A phenylalanine in a helix of the target, a Cro/CI family transcriptional regulator from Xanthomonadales, offers its aromatic ring to both chains of an antibody Fv. The structures and outcomes described here are computational predictions assessed at the interface, not measurements.

Target sequence: MDIHPITKAEAIAAYGGNASALARALGITPSAIYQWPEGPVAEVHALKLRFVLKPDVFGQMGQGTGSEAA

Starting Fv: VH: EVQLVESGGGLVQPGGSLRLSCAASGFTSDIYSEHWVRQAPGKGLEWVARILADGSDIRYADSVKGRFTISADTSKNTAYLQMNSLRAEDTAVYYCSRIEVEENELADVWGQGTLVTVSS VL: DIQMTQSPSSLSASVGDRVTITCRASQDVGFYLAWYQQKPGKAPKLLIYSYDTLASGVPSRFSGSRSGTDFTLTISSLQPEDFATYYCQQMYSSPWTFGQGTKVEIK

Modelled complex:
Amino acid sequence: MDIHPITKAEAIAAYGGNASALARALGITPSAIYQWPEGPVAEVHALKLRFVLKPDVFGQMGQGTGSEAA
Amino acid sequence: EVQLVESGGGLVQPGGSLRLSCAASGFTSDIYSEHWVRQAPGKGLEWVARILADGSDIRYADSVKGRFTISADTSKNTAYLQMNSLRAEDTAVYYCSRIEVEENELADVWGQGTLVTVSS
Amino acid sequence: DIQMTQSPSSLSASVGDRVTITCRASQDVGFYLAWYQQKPGKAPKLLIYSYDTLASGVPSRFSGSRSGTDFTLTISSLQPEDFATYYCQQMYSSPWTFGQGTKVEIK
Repeated sequence: MDIHPITKAEAIAAYGGNASALARALGITPSAIYQWPEGPVAEVHALKLRFVLKPDVFGQMGQGTGSEAA
Repeated sequence: EVQLVESGGGLVQPGGSLRLSCAASGFTSDIYSEHWVRQAPGKGLEWVARILADGSDIRYADSVKGRFTISADTSKNTAYLQMNSLRAEDTAVYYCSRIEVEENELADVWGQGTLVTVSS
Repeated sequence: DIQMTQSPSSLSASVGDRVTITCRASQDVGFYLAWYQQKPGKAPKLLIYSYDTLASGVPSRFSGSRSGTDFTLTISSLQPEDFATYYCQQMYSSPWTFGQGTKVEIK
């Protein structure tokens, strides 16, 4: 089963391009985010973003309204 | 052990007000959302409202917008549902639930509910 | 608002039966579909999220599937503890609407 992944770029964009804001929301340091590889974020972060932090933003990503890949 | 306990339900006349509380204990995560879900007697579940742990990102069902207000006091680990202008159709058991992520899994916790009866 | 329509409204089944319950969304909700079990006098319990992912502690006889906007909960071999009412819920957009429920009764 492949769920549309949330990419690092998409996660940061959901917080206005502010990696520090994303870090605070996820309970991690900004340094940790800067060290993330490009592409999909880890499962634990994706679940938090989808179901807790930003469900209305990330709900539509599974629909293809946003880009399929990233 | 994690637990949610609702309180504040009771009998009220139409047009009246009640404030429900959802007290949380045993939780260790700061990253969660709390929800109110109601169930009229003999009927199905109806989602009512949500609030993010930090008090931001509040959403309501259309049937309660303008009448109900969800809030949270993180220092007391308690969420609230202020219900104003109550109507007969608001009669239900009101559950609070918490959604969080643990070890790469989505987890939910529910209270046992508190009954609100709106009747003349 | 997204409407979730469950069928059937109720069914009677015997221990050991394969049971299927369907839930149709009024628009595409992607994979954002959850299933709950509720026994009389108790709060609901999450069974499945992301339409096919079992919540912790849920027996493997429960499974979920999707075809477009149609979602199915399957119990492969019904056990005595599975007699309950089942609800679907979309988690795609607020309000996070529930289906009307399906009551599974012992025959």

Residues are numbered sequentially along each chain. Those marked HC or LC belong to the antibody's heavy or light chain, and unmarked residues to the target. At the outset, that phenylalanine, Phe51, meets HC Leu106, LC Tyr32 and LC Met91, while nearby Asp56 pairs with HC Arg59 and LC Ser94. Each variant is built on and compared with the current lead, initially the starting design.

The first variant combines HC Ile31 to Val, HC Leu52 to Asn, HC Asp54 to Glu and LC Phe31 to Ser, and is predicted to strengthen binding. HC Val31 keeps the contacts with Leu26, Lys48 and Leu53. HC Asn52 trades nonpolar contact for a hydrogen bond to the Leu53 backbone, and LC Ser31 likewise leaves Ile3 and Arg50 to bond with the Asp2 backbone. HC Glu54 only grazes the target, while HC Arg50 exchanges its bond to the Val52 backbone for a salt bridge with Asp56. Small polar side chains may suit these accessible backbone groups, though no single change can be credited. This variant becomes the current lead.

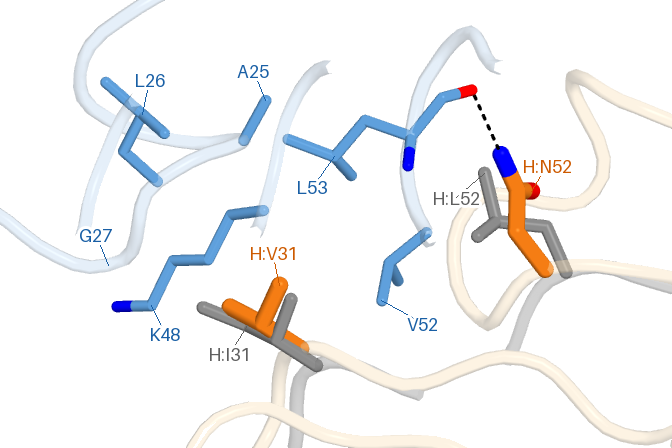
HC Ile31 to Val and HC Leu52 to Asn near Leu26, Lys48, Val52 and Leu53, with old side chains gray, new ones orange and target residues blue. In every panel, a dashed line is a polar contact in that particular model; only those that persist from model to model count as bonds in the text.

With HC Asp108 to Gln, predicted binding is stronger. Neither side chain makes steady contact with the target, and although HC Val31 now also reaches Val52, the contacts do not readily explain the gain. The change is carried forward.

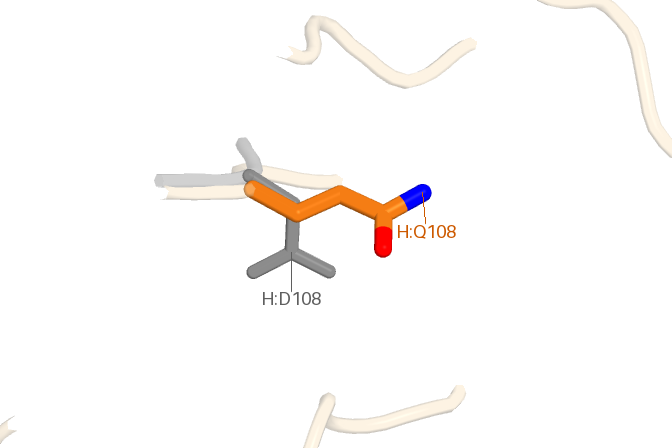
HC Asp108 to Gln, with no target residue close enough to draw.

LC Tyr92 to Pro leaves predicted binding about the same. The tyrosine lies along Gly59, Gln60 and Gln63, whereas proline meets Arg50, Phe51, Pro55 and Gly59, and LC Trp96 loses Pro55. One set of contacts apparently substitutes for another, and the current lead stands.

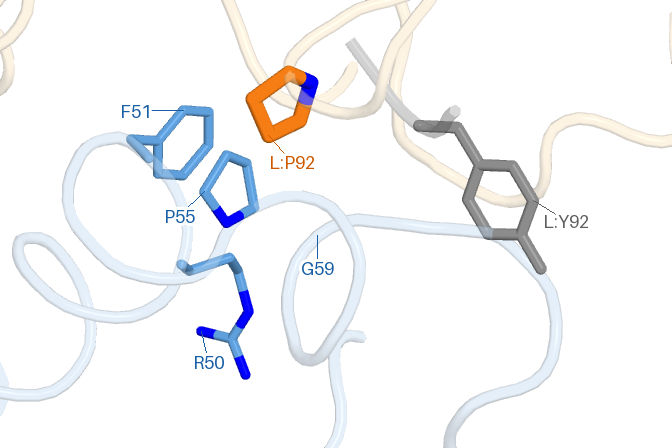
LC Tyr92 to Pro beside Arg50, Phe51, Pro55 and Gly59, with the old binder laid onto the new pose.

Together, HC Arg50 to Gln, LC Tyr51 to Gly, LC Asp52 to Asn and LC Ser93 to Trp are predicted to weaken binding greatly. Neutral glutamine cannot keep the salt bridge to Asp56, and LC Ser94 loses its backbone bond to the same residue. LC Gly51 gives up a faint contact with Asp2, while LC Asn52 reaches Met1 and LC Trp93 reaches Gln60. Poorer pairing of Asp56 is a plausible cause, and the variant is dropped.

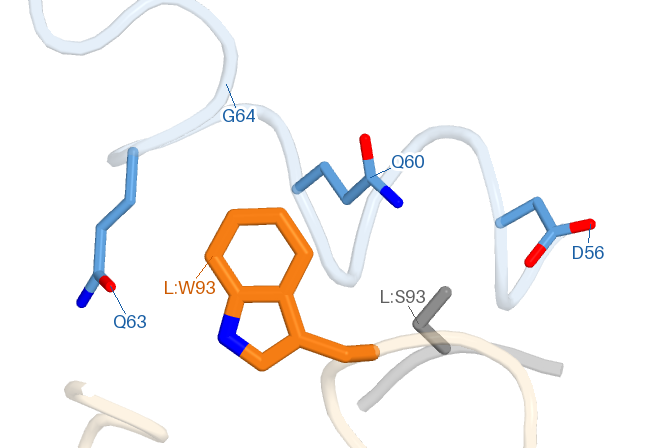
LC Ser93 to Trp near Asp56, Gln60 and Gln63.

Predicted binding is also much weaker with HC Glu54 to Phe, HC Ile99 to Met, LC Tyr92 to His and LC Trp96 to Tyr. HC Met99 gains firmer contact with Phe51, LC His92 bonds to the Gly59 backbone but loses Gln63, and LC Tyr96 bonds to Asp56. However, HC Phe54 loses Ala25, and the HC Arg50 salt bridge again disappears. The new hydrogen bonds may be poor compensation for that charge pair. None of these changes is kept.

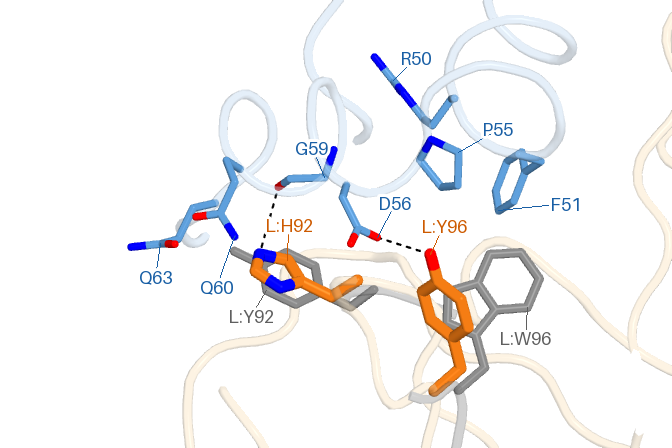
LC Tyr92 to His and LC Trp96 to Tyr around Pro55, Asp56, Gly59 and Gln60.

HC Val101 to Trp with LC Ser31 to Ile gives far weaker predicted binding and is set aside. The complex cannot be modelled reliably, so the new contacts are unknown. Tryptophan may be too large where valine rests against Leu47 and Lys48, and isoleucine lacks the hydroxyl that serine can offer the Asp2 backbone.

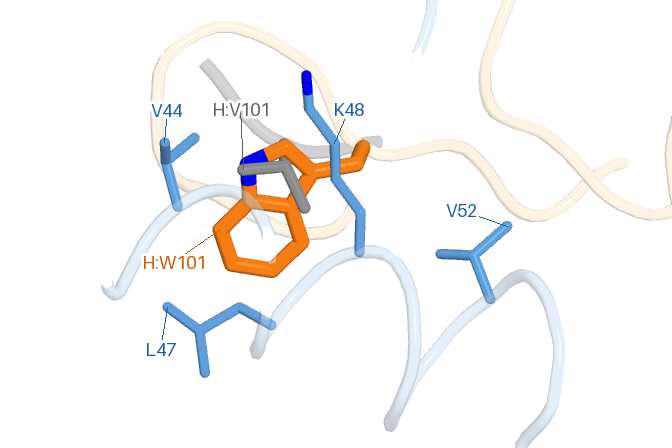
HC Val101 to Trp near Val44, Leu47, Lys48 and Val52.

Pairing HC Asp57 to Glu with LC Tyr32 to Leu makes little difference to predicted binding. The longer acid forms a salt bridge with Lys54 in place of an unfavorable approach to Asp56. Leucine preserves contact with Arg50 and Phe51 and adds Gly59, suggesting that nonpolar bulk can stand in for the ring. HC Val31 loses Val52, and the current lead is retained.

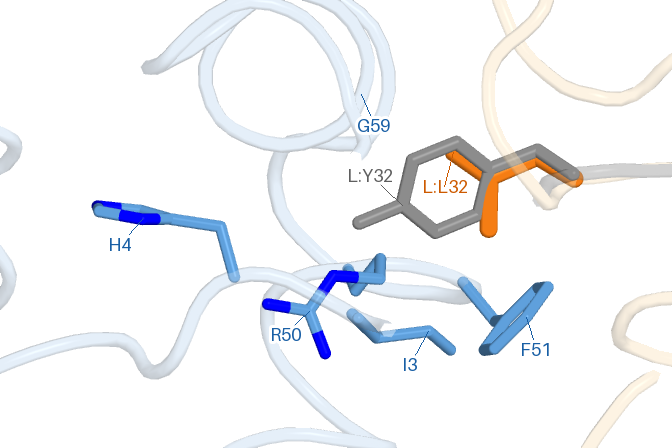
LC Tyr32 to Leu beside Arg50, Phe51 and Gly59.

HC Leu106 to Tyr and LC Asp52 to Asn together are predicted to weaken binding. Tyrosine still meets Phe51, and asparagine removes a like-charge approach to Asp2. The contacts reveal no clear cause, although the larger ring may fit less well than leucine. Both changes are discarded.

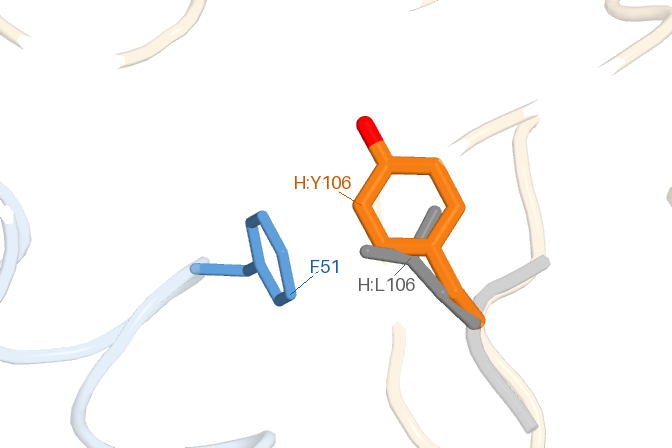
HC Leu106 to Tyr beside Phe51.

Combining HC Ala53 to Asn with HC Ser56 to Asp makes predicted binding stronger. HC Asn53 brushes Val52 and Leu53, where alanine had no steady contact. HC Asp56 replaces a glancing contact with Leu53 by a salt bridge to Lys54. This charge pair is a likely contributor, but it is not tested alone, and the earlier bridge from HC Glu57 came with no net gain. Both changes enter the current lead.

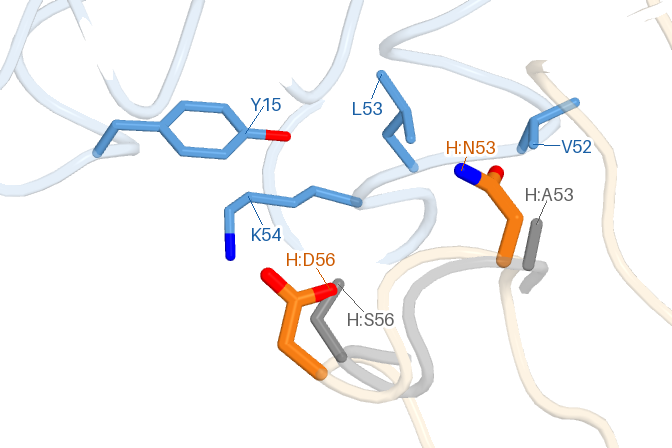
HC Ala53 to Asn and HC Ser56 to Asp near Val52, Leu53 and Lys54.

Predicted binding is essentially unchanged by HC Tyr32 to Phe with LC Tyr92 to Trp. Either ring at HC position 32 only skims Val52. Tryptophan covers Gly59, Gln60 and Gln63 as tyrosine does, but without the hydrogen bond to Gln63, which therefore seems dispensable. The current lead stays.

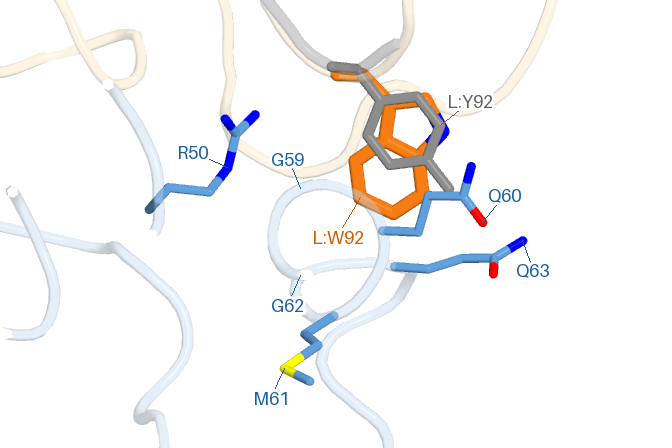
LC Tyr92 to Trp alongside Gly59, Gln60 and Gln63.

LC Tyr32 to Asp with LC Ser94 to Arg is predicted to weaken binding sharply. The short, charged aspartate largely loses the ring's contacts with Ile3, Arg50, Phe51 and Gly59. Arginine forms a salt bridge with Asp56, but at the expense of the serine's hydrogen bonds. Either loss could matter, and neither change is kept.

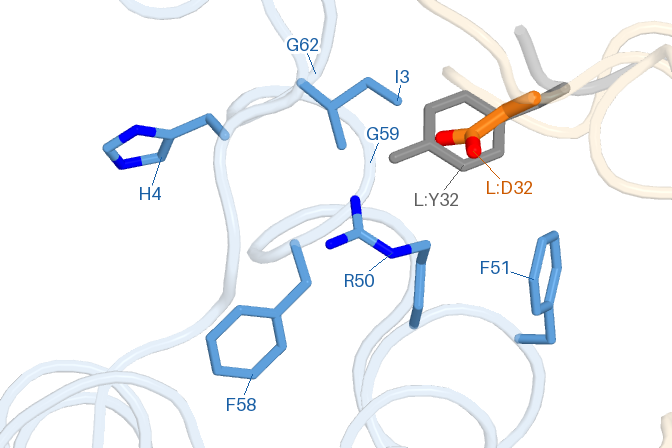
LC Tyr32 to Asp near Ile3, Arg50, Phe51 and Gly59.

LC Ser93 to Arg has no appreciable effect on predicted binding. Like serine, arginine stays at the fringe of Asp56, now also grazing Gln60, and forms no salt bridge. At Asp2, a new bridge from LC Arg66 may offset a lost hydrogen bond from LC Tyr51. The serine is retained.

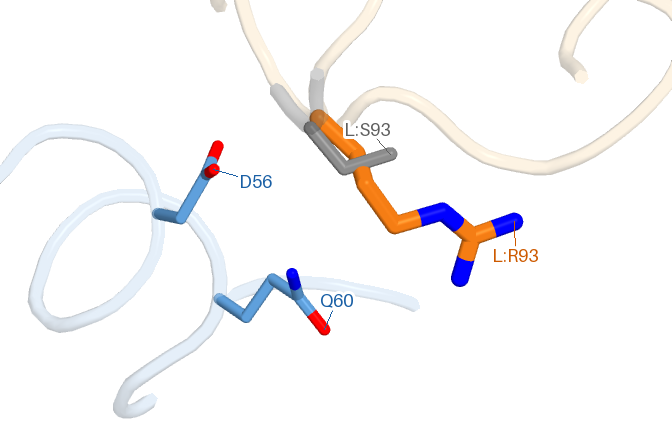
LC Ser93 to Arg near Asp56 and Gln60.

When HC Asp57 to Gly accompanies LC Tyr32 to Asp, predicted binding is weaker. Glycine removes the like charge near Asp56, but HC Arg50 also abandons its bridge to that residue for the Val52 backbone. LC Asp32 keeps only Phe51 of the tyrosine's partners, again suggesting that a small acid covers this patch poorly. The variant is not adopted.

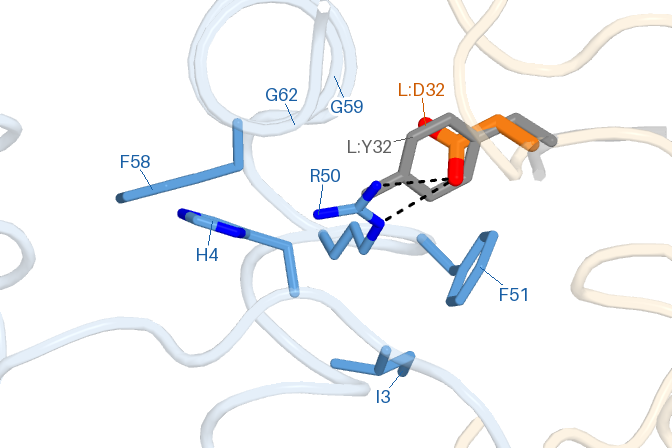
LC Tyr32 to Asp beside Phe51, with Ile3, Arg50 and Gly59 also shown.

With LC Gly30 to Ser, predicted binding holds roughly level. Serine adds only a faint contact with His4, and LC Tyr51 loses its hydrogen bond to Asp2. The position appears peripheral, and the glycine remains.

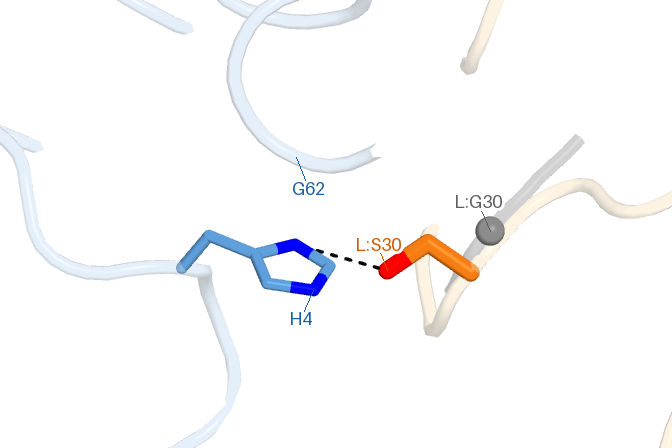
LC Gly30 to Ser near His4 and Gly62.

HC Leu106 to Phe combined with LC Ser31 to Asp is predicted to weaken binding. Phenylalanine maintains contact with Phe51, but LC Asp31 loses the serine's bond to the Asp2 backbone, and LC Tyr51 also disengages from Asp2. Repulsion between the acids is plausible, although a poorer fit of the ring cannot be excluded. The current lead stands.

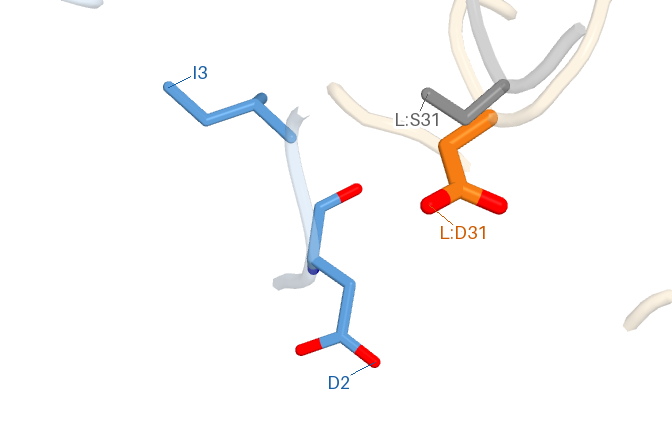
LC Ser31 to Asp near Asp2 and Ile3.

The best design overall thus carries HC Val31, HC Asn52, HC Asn53, HC Glu54, HC Asp56, HC Gln108 and LC Ser31. Its interface is modelled with confidence, and its predicted binding is much stronger than that of the starting design.

Final Fv: VH: EVQLVESGGGLVQPGGSLRLSCAASGFTSDVYSEHWVRQAPGKGLEWVARINNEGDDIRYADSVKGRFTISADTSKNTAYLQMNSLRAEDTAVYYCSRIEVEENELAQVWGQGTLVTVSS VL: DIQMTQSPSSLSASVGDRVTITCRASQDVGSYLAWYQQKPGKAPKLLIYSYDTLASGVPSRFSGSRSGTDFTLTISSLQPEDFATYYCQQMYSSPWTFGQGTKVEIK

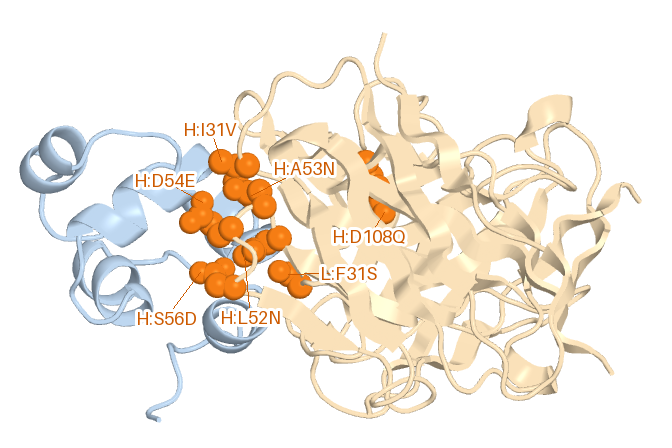
The final complex, with the target pale blue, the binder pale orange and side chains that differ from the start shown as orange spheres.

The predictions favor a binder that covers the target's helical surface with nonpolar side chains of moderate size and pairs the charges beside it. Phe51 takes HC Leu106, LC Met91 and a tyrosine or leucine at LC position 32, while HC Val31 and HC Val101 cover Lys48 and its hydrophobic neighbors. Asp56 is best served by HC Arg50, HC Arg59 and the hydrogen bonds of LC Ser94, with LC Trp96 over adjacent Pro55. An acid at HC position 56 complements Lys54, and small, neutral polar residues at HC position 52 and LC position 31 suit the backbone of Leu53 and Asp2. LC positions 30, 92 and 93 are more permissive. Although the evidence comes from combined changes, the predictions argue against losing the HC Arg50 salt bridge, placing acids at LC positions 31 or 32, or introducing aromatic rings at HC positions 101 or 106.